Designing a minibinder for S-(2-succino)cysteine N-acetyltransferase

The target is S-(2-succino)cysteine N-acetyltransferase from Bacillus subtilis.

Target sequence: MKPRYRLAVERDAEQLLELTLRAYEPIRKLGIRFAAAHADLDLVLKNIRENACYVMEEDGRIIATITLRMPWGKQPGPYGVPHIWWFAVDPDTGKKGIGTKLLQWLEETILRDTLKVPFVSLGTADKHPWLIEMYERKGYVRSGEQDLGKGHITVYMKKQLRHDL

Starting binder sequence: GFSQDDADFRAIKDIFLRAYMVLMRASFSGTAASARRLVRRFMRTDRAYRRYKRLARREPGSFAGRYFLGTLRRFLRYLRRYLRAKERAERARQ

A model of the two together, with the target as the first chain:
């Protein structure tokens, strides 16, 4: 069956919590203190209500999620553009390329085509160089750093979505 | 959560995502002044925006009313900040 993309609703919160905690296990082991890595149900519900929390469904199951924090929201990113947050793929699917498909859909369908924004940003961690390299391969460029907490430096990255001629 | 509240959350987010889309499209092809004008026109003519503005006036203590007004306040703060920065960039190119 083909995957479906939609905004999360409040009844998704428990499934999203379980997926999130499974997906962020490697992050917790690295000592990186992303908020999603230690999420509880209240944080998941707040994210669903206050941000653009998208899910990828397959066969009625949520297999991945990604959130945009809008620049006019309660927790804007550092650059006044939509900011990717809470990007998680269920490790139990056994499928490859799920994260790539979800990110590509978000960039092309939501950000470029629907919202028509010029840039998107995200934050990751210096202690997870594989993530930095992966985002570089997808066209993200390192744009700043910040020490927000114990255990790592936050690395901010941006991608240009509109190359107007 | 409550089914009506869930629907209101989605509707209100959609209003401001569409307002943001208007801002992005207008500011890319125009000036800060024209972008402000087009976003204001959207807010005066959009059926969903008008409906929730009336709800917030009629039932200011309601969940939907408070959520709409809070979101509107944050959007307008961002809009002012964005347009001031765009205006400064326009003058710097003069």
């Amino acid at each position: 069956m083909k995957p479906r993309y939609r905004l999360a609703v409040e009844r998704d919160a428990e499934q999203l919590l379980e997926l999130t905690l499974r997906a962020y296990e490697p992050i917790r082991k690295l000592g990186i203190r992303f908020a999603a890595a230690h999420a509880d149900l209240d944080l998941v519900l707040k994210n669903i209500r206050e941000n653009a929390c998208y899910v990828m469904e397959e066969d009625g199951r949520i297999i991945a999620t990604i959130t945009l924090r809008m620049p006019w929201g309660k927790q804007p990113g550092p650059y006044g553009v939509p900011h990717i947050w809470w990007f998680a793929v269920d490790p139990d699917t056994g499928k490859k390329g799920i994260g790539t498909k979800l990110l590509q859909w978000l960039e092309e369908t939501i950000l470029r085509d629907t919202l028509k924004v010029p840039f998107v940003s995200l934050g990751t961690a210096d202690k997870h160089p594989w993530l930095i390299e992966m985002y570089e391969r997808k066209g993200y460029v390192r744009s700043g750093e910040q020490d927000l907490g114990k255990g790592h430096i936050t690395v901010y990255m941006k991608k240009q979505l509109r190359h107007d001629l | 959560g409550f089914s009506q509240d869930d629907a209101d959350f989605r509707a209100i987010k959609d209003i401001f995502l569409r307002a943001y889309m208007v801002l992005m499209r207008a500011s890319f092809s125009g000036t800060a002044a024209s972008a402000r004008r087009l976003v204001r026109r959207f807010m005066r003519t959009d059926r969903a925006y008008r409906r929730y503005k009336r709800l917030a006036r009629r039932e200011p203590g309601s969940f939907a009313g408070r959520y709409f007004l809070g979101t509107l306040r944050r959007f307008l703060r961002y809009l002012r900040r964005y347009l001031r920065a765009k205006e400064r960039a326009e003058r710097a190119r003069q």

All structures and binding effects here are computed rather than measured, so they may be mistaken.

What does F9Q do to the starting binder, whose F9, in helix 1, rests against target R49?

Result: Predicted binding is about the same, and the starting design remains the current lead. Glutamine only grazes R49, which suggests that the ring's contact is dispensable.

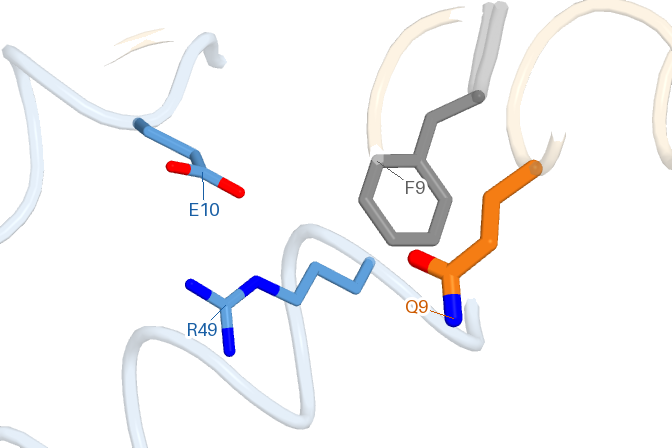
F9Q, with the old side chain in gray, the new one in orange, and target E10 and R49 in blue. Throughout, dashed lines are the polar contacts of just the one model drawn; a bond that most other predictions lack is treated as absent in the text.

What about G1R, at the binder's N-terminus, where glycine has no lasting contact with the target?

Result: This mutant is predicted to bind better and becomes the current lead. Arginine finds no steady partner either. Binder K13 gains packing with target N51, and binder Y78 with target G80, but the contacts offer no direct explanation.

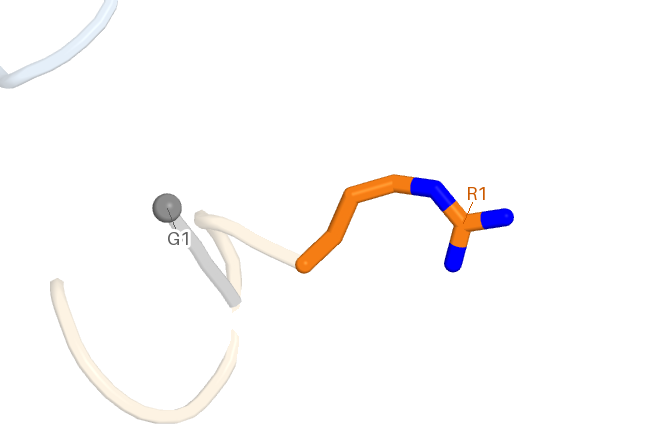
G1R, with the old binder laid over the new pose and no target residue near enough to draw.

How does F9W, which enlarges the ring lying against target R49, affect the design?

Result: It is predicted to bind worse. Tryptophan hydrogen-bonds to target E10 and touches E10, I48 and R49, while packing between binder K13 and target N51, and between binder T71 and target W72, is lost. Its bulk may disturb the fit farther along.

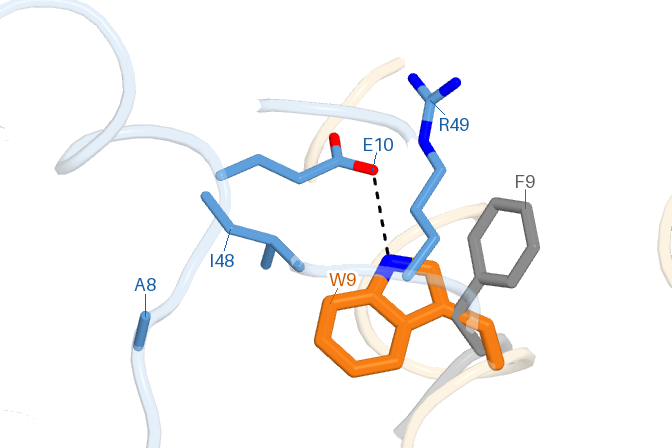
F9W beside target A8, E10, I48 and R49.

What happens with F28R, T31S and Y78F together? Binder F28 lies against target R162 and D164, and T31 sits in a loop with no steady partner. Y78, in helix 4, touches target P71, W72 and G80 and hydrogen-bonds to the G80 backbone.

Result: The prediction hardly moves, so the current lead stays. R28 forms a salt bridge with target D164 but sits near the positive R162, effects that may cancel. F78 loses the hydrogen bond and keeps its packing on P71 and W72.

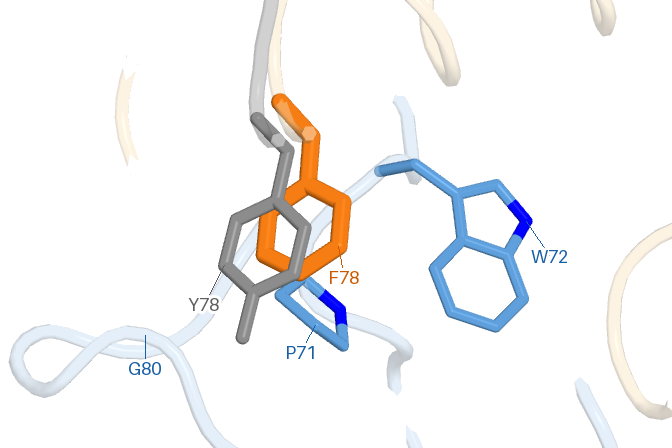
Y78F beside target P71, W72 and G80.

How does a mutant with K13Y, M24I and R74D fare? Binder K13 hydrogen-bonds to the backbone of target I48 and N51, M24 touches target K116 and V117, and R74 lies against the like-charged target K74.

Result: It is predicted to bind far worse, and the binder cannot be placed reliably on the target. Losing lysine's backbone bonds is a plausible cause, but the three substitutions cannot be separated.

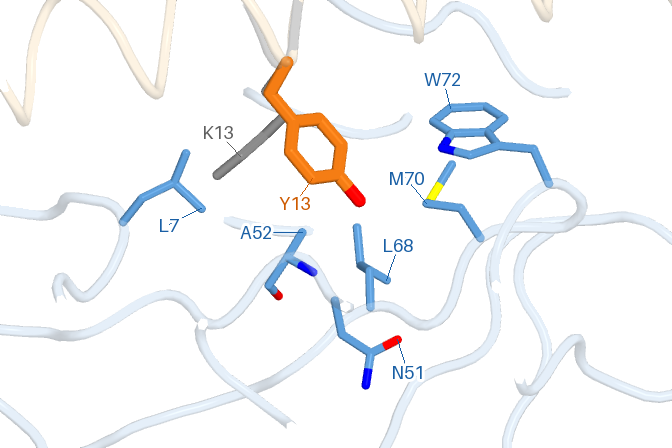
K13Y, with the old binder laid over the new pose, near target L7, N51, M70 and W72.

What does M21A do, shortening a helix 1 side chain that touches target T114 and L115?

Result: The mutant is predicted to bind better, and M21A joins G1R in the current lead. Alanine still touches L115, binder L17 now reaches it too, and binder R74 gains a hydrogen bond to the backbone of target W72. A small side chain may let the helix settle more snugly.

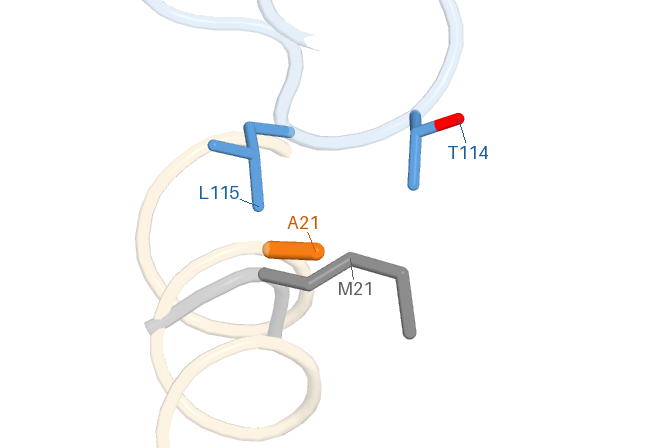
M21A beside target T114 and L115.

What follows from combining F9E, K13Q and F28R? These replace the ring against target R49, the lysine bonded to the backbone of target I48 and N51, and the ring against target R162 and D164.

Result: Predicted binding is far worse. Binder E9 sits near the negative target E10, Q13 keeps only the I48 bond, and R28 pairs with target D164. Since F28R was tolerated in another combination, charge repulsion at position 9 or the lost lysine seems more likely responsible.

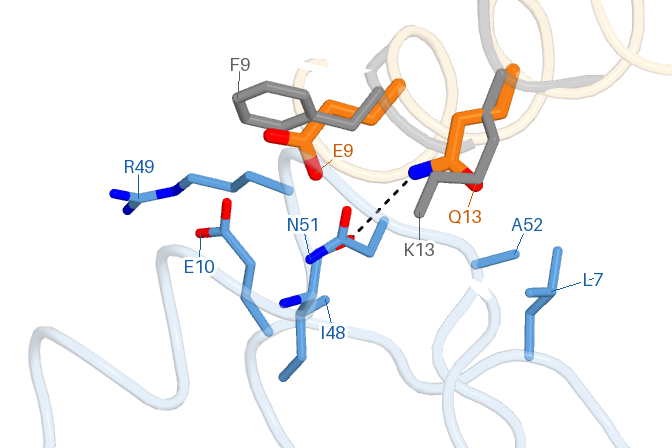
K13Q and F9E near target L7, E10, I48, R49 and N51.

How does F16L change things, given that binder F16 rests on target W72?

Result: The mutant is predicted to bind about as well and is not kept. Leucine still touches W72, so a nonaromatic hydrophobic side chain appears sufficient here.

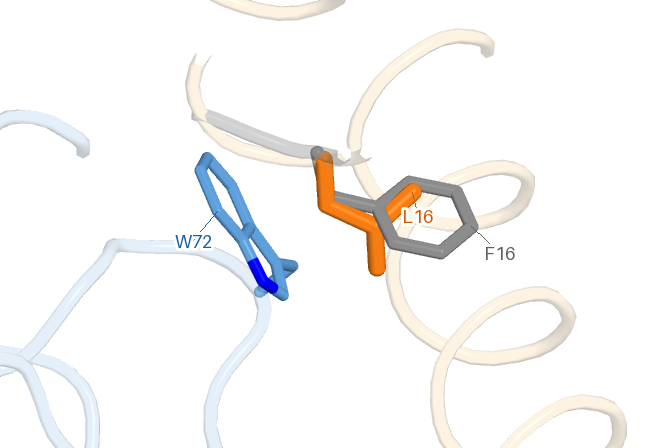
F16L beside target W72.

What if F9D puts a short acid in place of the ring against target R49?

Result: There is little predicted change, and the current lead stands. Aspartate only brushes target I48 and R49, while the binder's first two residues pick up contacts with target V9 and R11. A negative charge at position 9 is apparently not harmful in itself.

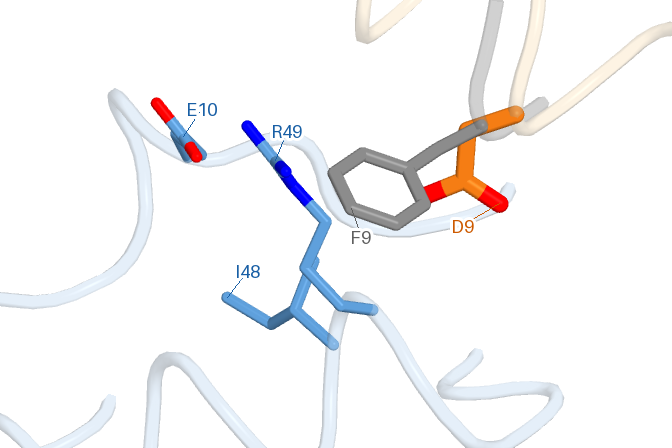
F9D beside target E10, I48 and R49.

What do F9L, A19M and F28L do together? Binder F9 touches target R49, A19 has no steady partner, and F28 touches target R162 and D164.

Result: Predicted binding stays level, and none is carried forward. L9 keeps the R49 contact, L28 keeps only R162, and M19 gains no partner. Neither ring seems essential.

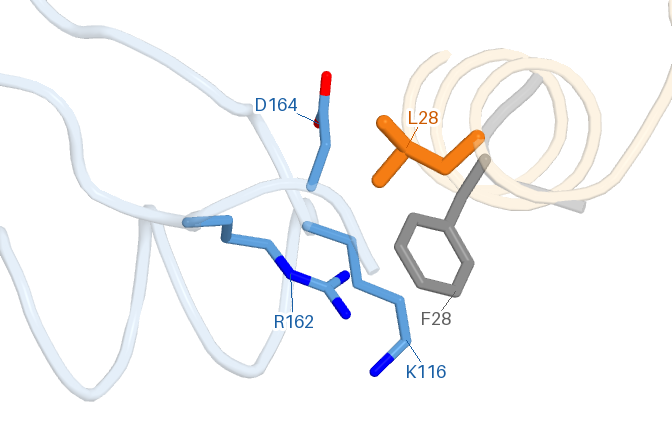
F28L beside target K116, R162 and D164.

What does F28R do alone, replacing the ring against target R162 and D164?

Result: It is predicted to bind much like the current lead, which stays. Arginine lies against the like-charged R162, this time without a salt bridge to D164. This mixed-charge patch seems to have no strong preference.

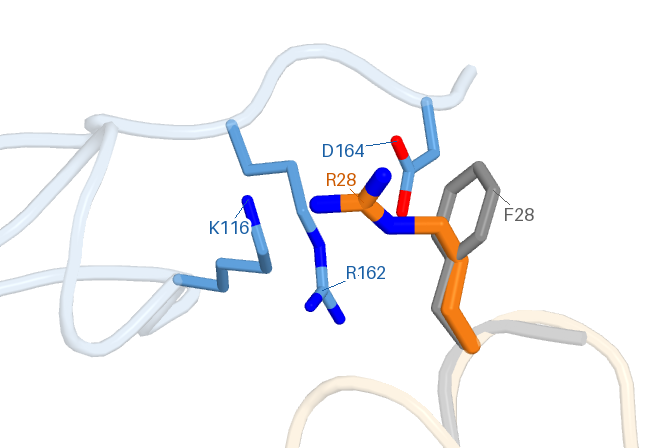
F28R beside target K116, R162 and D164.

How about F16L, Y20F and R74I? Binder F16 touches target W72, and Y20 nestles among target M70, P71, W72, P82 and V117. R74 bonds to the W72 backbone and lies beside target K74.

Result: This combination is predicted to bind far worse. L16 nearly loses W72, although F20 keeps the tyrosine's neighbors and I74 packs against target W72, G73 and K74. F16L alone was neutral, so the cost may come from losing the hydroxyl, losing the arginine, or changing three neighbors of W72 at once.

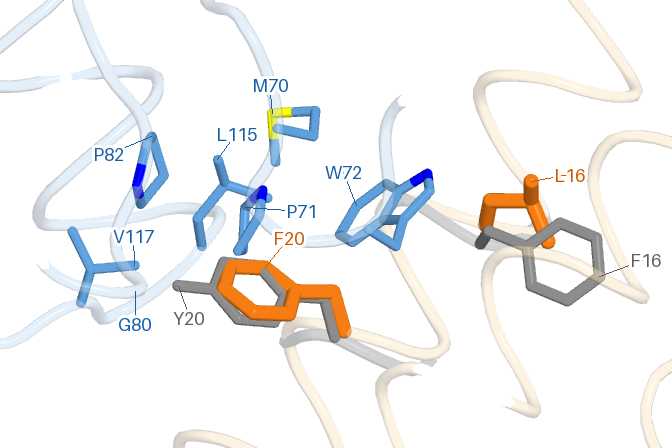
Y20F and F16L near target M70, P71, W72, P82 and V117.

What comes of R1G, F28R and Y78F? Binder R1 has no steady partner, F28 touches target R162 and D164, and Y78 rests on target P71 and W72 while bonding to the G80 backbone.

Result: Binding is predicted to be similar, and the current lead is retained. R28 forms a salt bridge with D164, and F78 keeps its packing without the hydrogen bond. Despite its earlier benefit, arginine at position 1 appears dispensable in this combination.

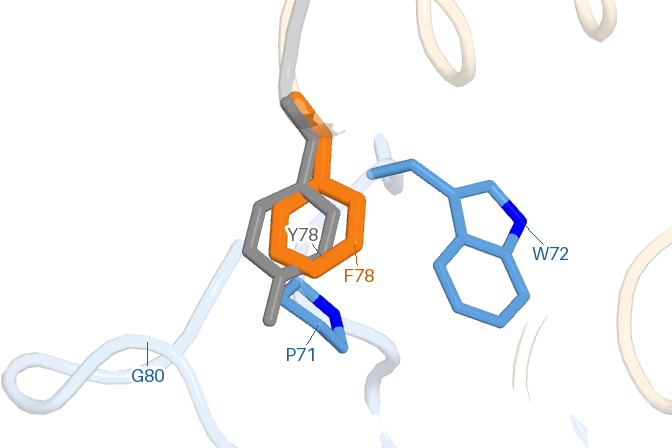
Y78F with target P71, W72 and G80.

And F9L, S34E and Y78F? Binder F9 touches target R49, S34 in helix 2 has no regular target contact, and Y78 meets target P71, W72 and G80.

Result: Again predicted binding is essentially unchanged, and the mutant is set aside. L9 and F78 preserve the packing at their positions, and E34 finds no partner. The Y78 hydroxyl looks optional.

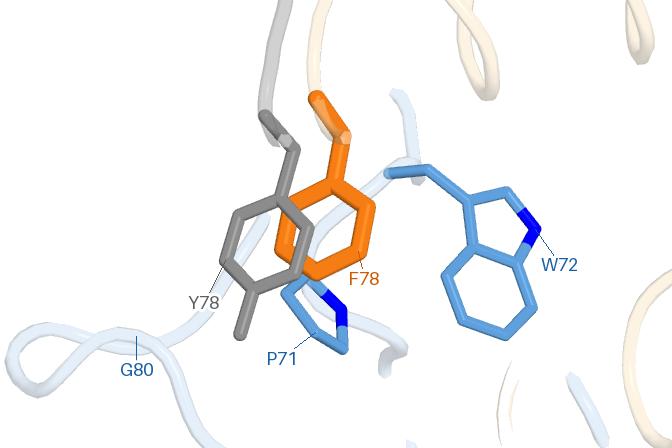
Y78F near target P71, W72 and G80.

What does F2R do in the binder's N-terminal loop, where F2 only skims target E10 and R49?

Result: It makes no appreciable difference to predicted binding and is not kept. Arginine makes no lasting contact, even with the acidic E10, which may explain the lack of effect.

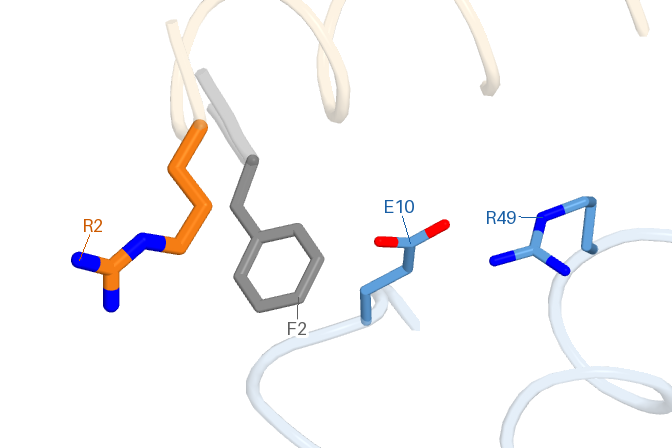
F2R with target E10 and R49.

What happens when Y20M puts a flexible chain in place of the ring among target M70, P71, W72, P82 and V117?

Result: The mutant is predicted to bind worse. Methionine retains P71, W72 and P82 but loses M70 and V117. A broad ring probably spans this hydrophobic patch more fully.

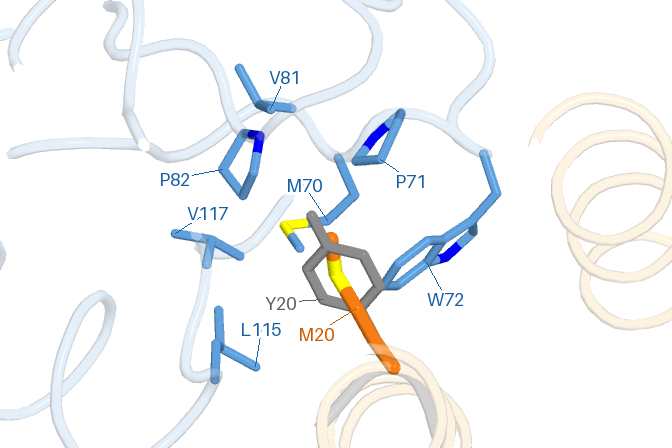
Y20M among target M70, P71, W72, P82 and V117.

How does the charge reversal D6K play out? Binder D6 touches target V9 and E10 and hydrogen-bonds to the E10 backbone, close to that residue's negative charge.

Result: Predicted binding is worse, even though lysine forms a salt bridge with E10. The backbone bond disappears, as does packing elsewhere with target V9, N51 and L115. Aspartate can accept a backbone hydrogen bond where lysine's side chain cannot, which may matter more than charge pairing.

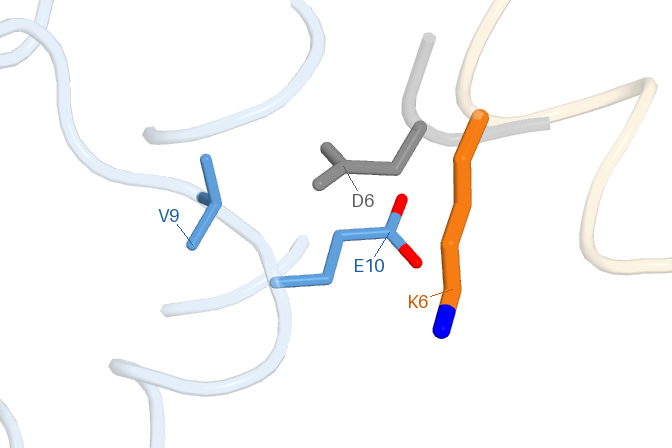
D6K beside target V9 and E10.

What about A21D, R25E and Y78F? Binder A21 touches target L115, R25 grazes target K116, and Y78 meets target P71, W72 and G80.

Result: The mutant is predicted to bind far worse, with no dependable bound arrangement. Y78F was tolerated in other combinations, so suspicion falls on the acids, especially D21, which would press a charge against the hydrophobic L115. Neither is tested alone.

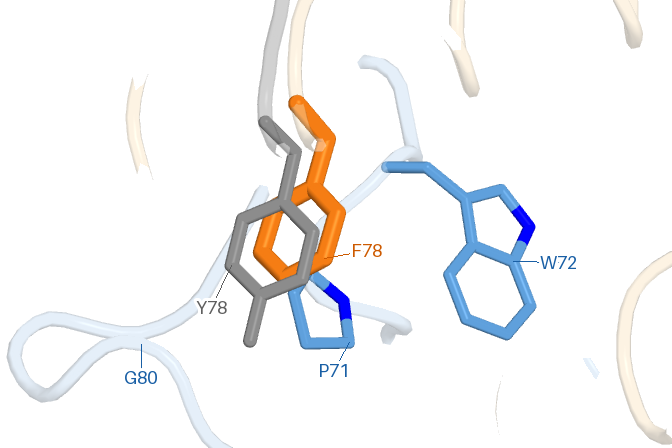
Y78F shown with target P71, W72 and G80.

What do R1G, F2L and F9Q do together? Binder R1 has no steady partner, F2 skims target E10 and R49, and F9 rests on R49.

Result: This mutant is predicted to bind slightly better and becomes the current lead. The G1 backbone hydrogen-bonds to target R11, L2 touches target V9, and Q9 bonds to target E10 while touching R49. Binder R74 and Y78 lose their bonds to the target backbone. The N-terminal end may fit a little more closely, but no single substitution earns the credit, and F9Q alone was neutral earlier.

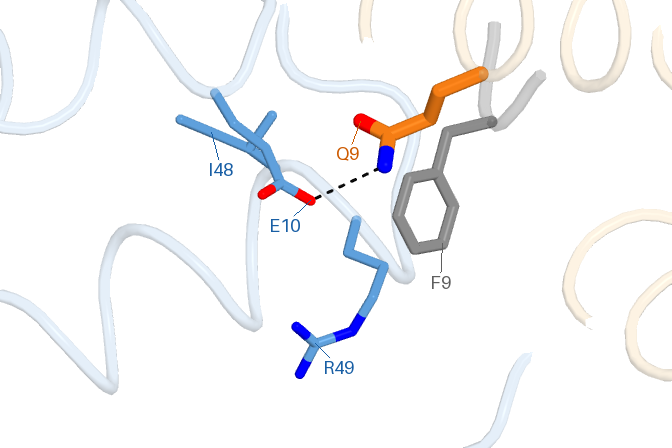
F9Q beside target E10, I48 and R49.

That mutant is the best design overall. It differs from the start by F2L, F9Q and M21A, is predicted to bind far better than the start, and has a confidently modelled interface.

Final binder sequence: GLSQDDADQRAIKDIFLRAYAVLMRASFSGTAASARRLVRRFMRTDRAYRRYKRLARREPGSFAGRYFLGTLRRFLRYLRRYLRAKERAERARQ

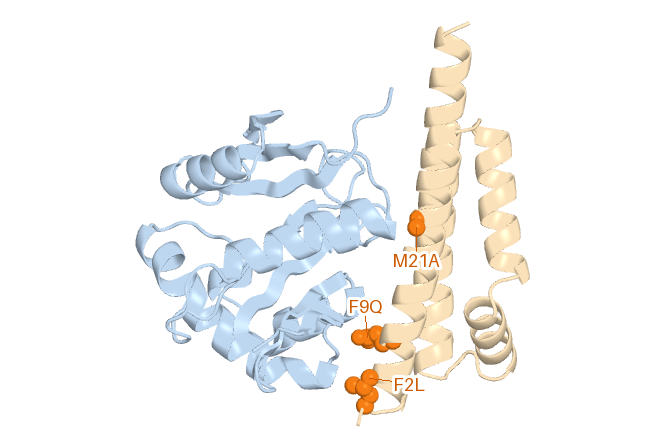
The final complex, with the target in pale blue, the binder in pale orange, and side chains that differ from the start as orange spheres.

The predictions favor a binder that covers target M70, P71, W72, P82, L115 and V117 with hydrophobic side chains. Binder Y20 is central, and does better than methionine, with L17, M24, F75 and a ring at position 78 around it. Against target L115, position 21 does better with alanine than with methionine. Among polar residues, the predictions favor D6, bonded to the backbone of target E10, and probably K13, bonded to the backbone of target I48 and N51, although K13 is only changed in combinations.

Binder positions 2, 9 and 28 are more forgiving, with a slight predicted preference for G1, L2 and Q9 together. The predictions argue against tryptophan at 9 and lysine at 6, despite the contacts each adds. Less specifically, they also argue against acids at 21 and 25 together, and against changing F16, Y20 and R74 at once around target W72.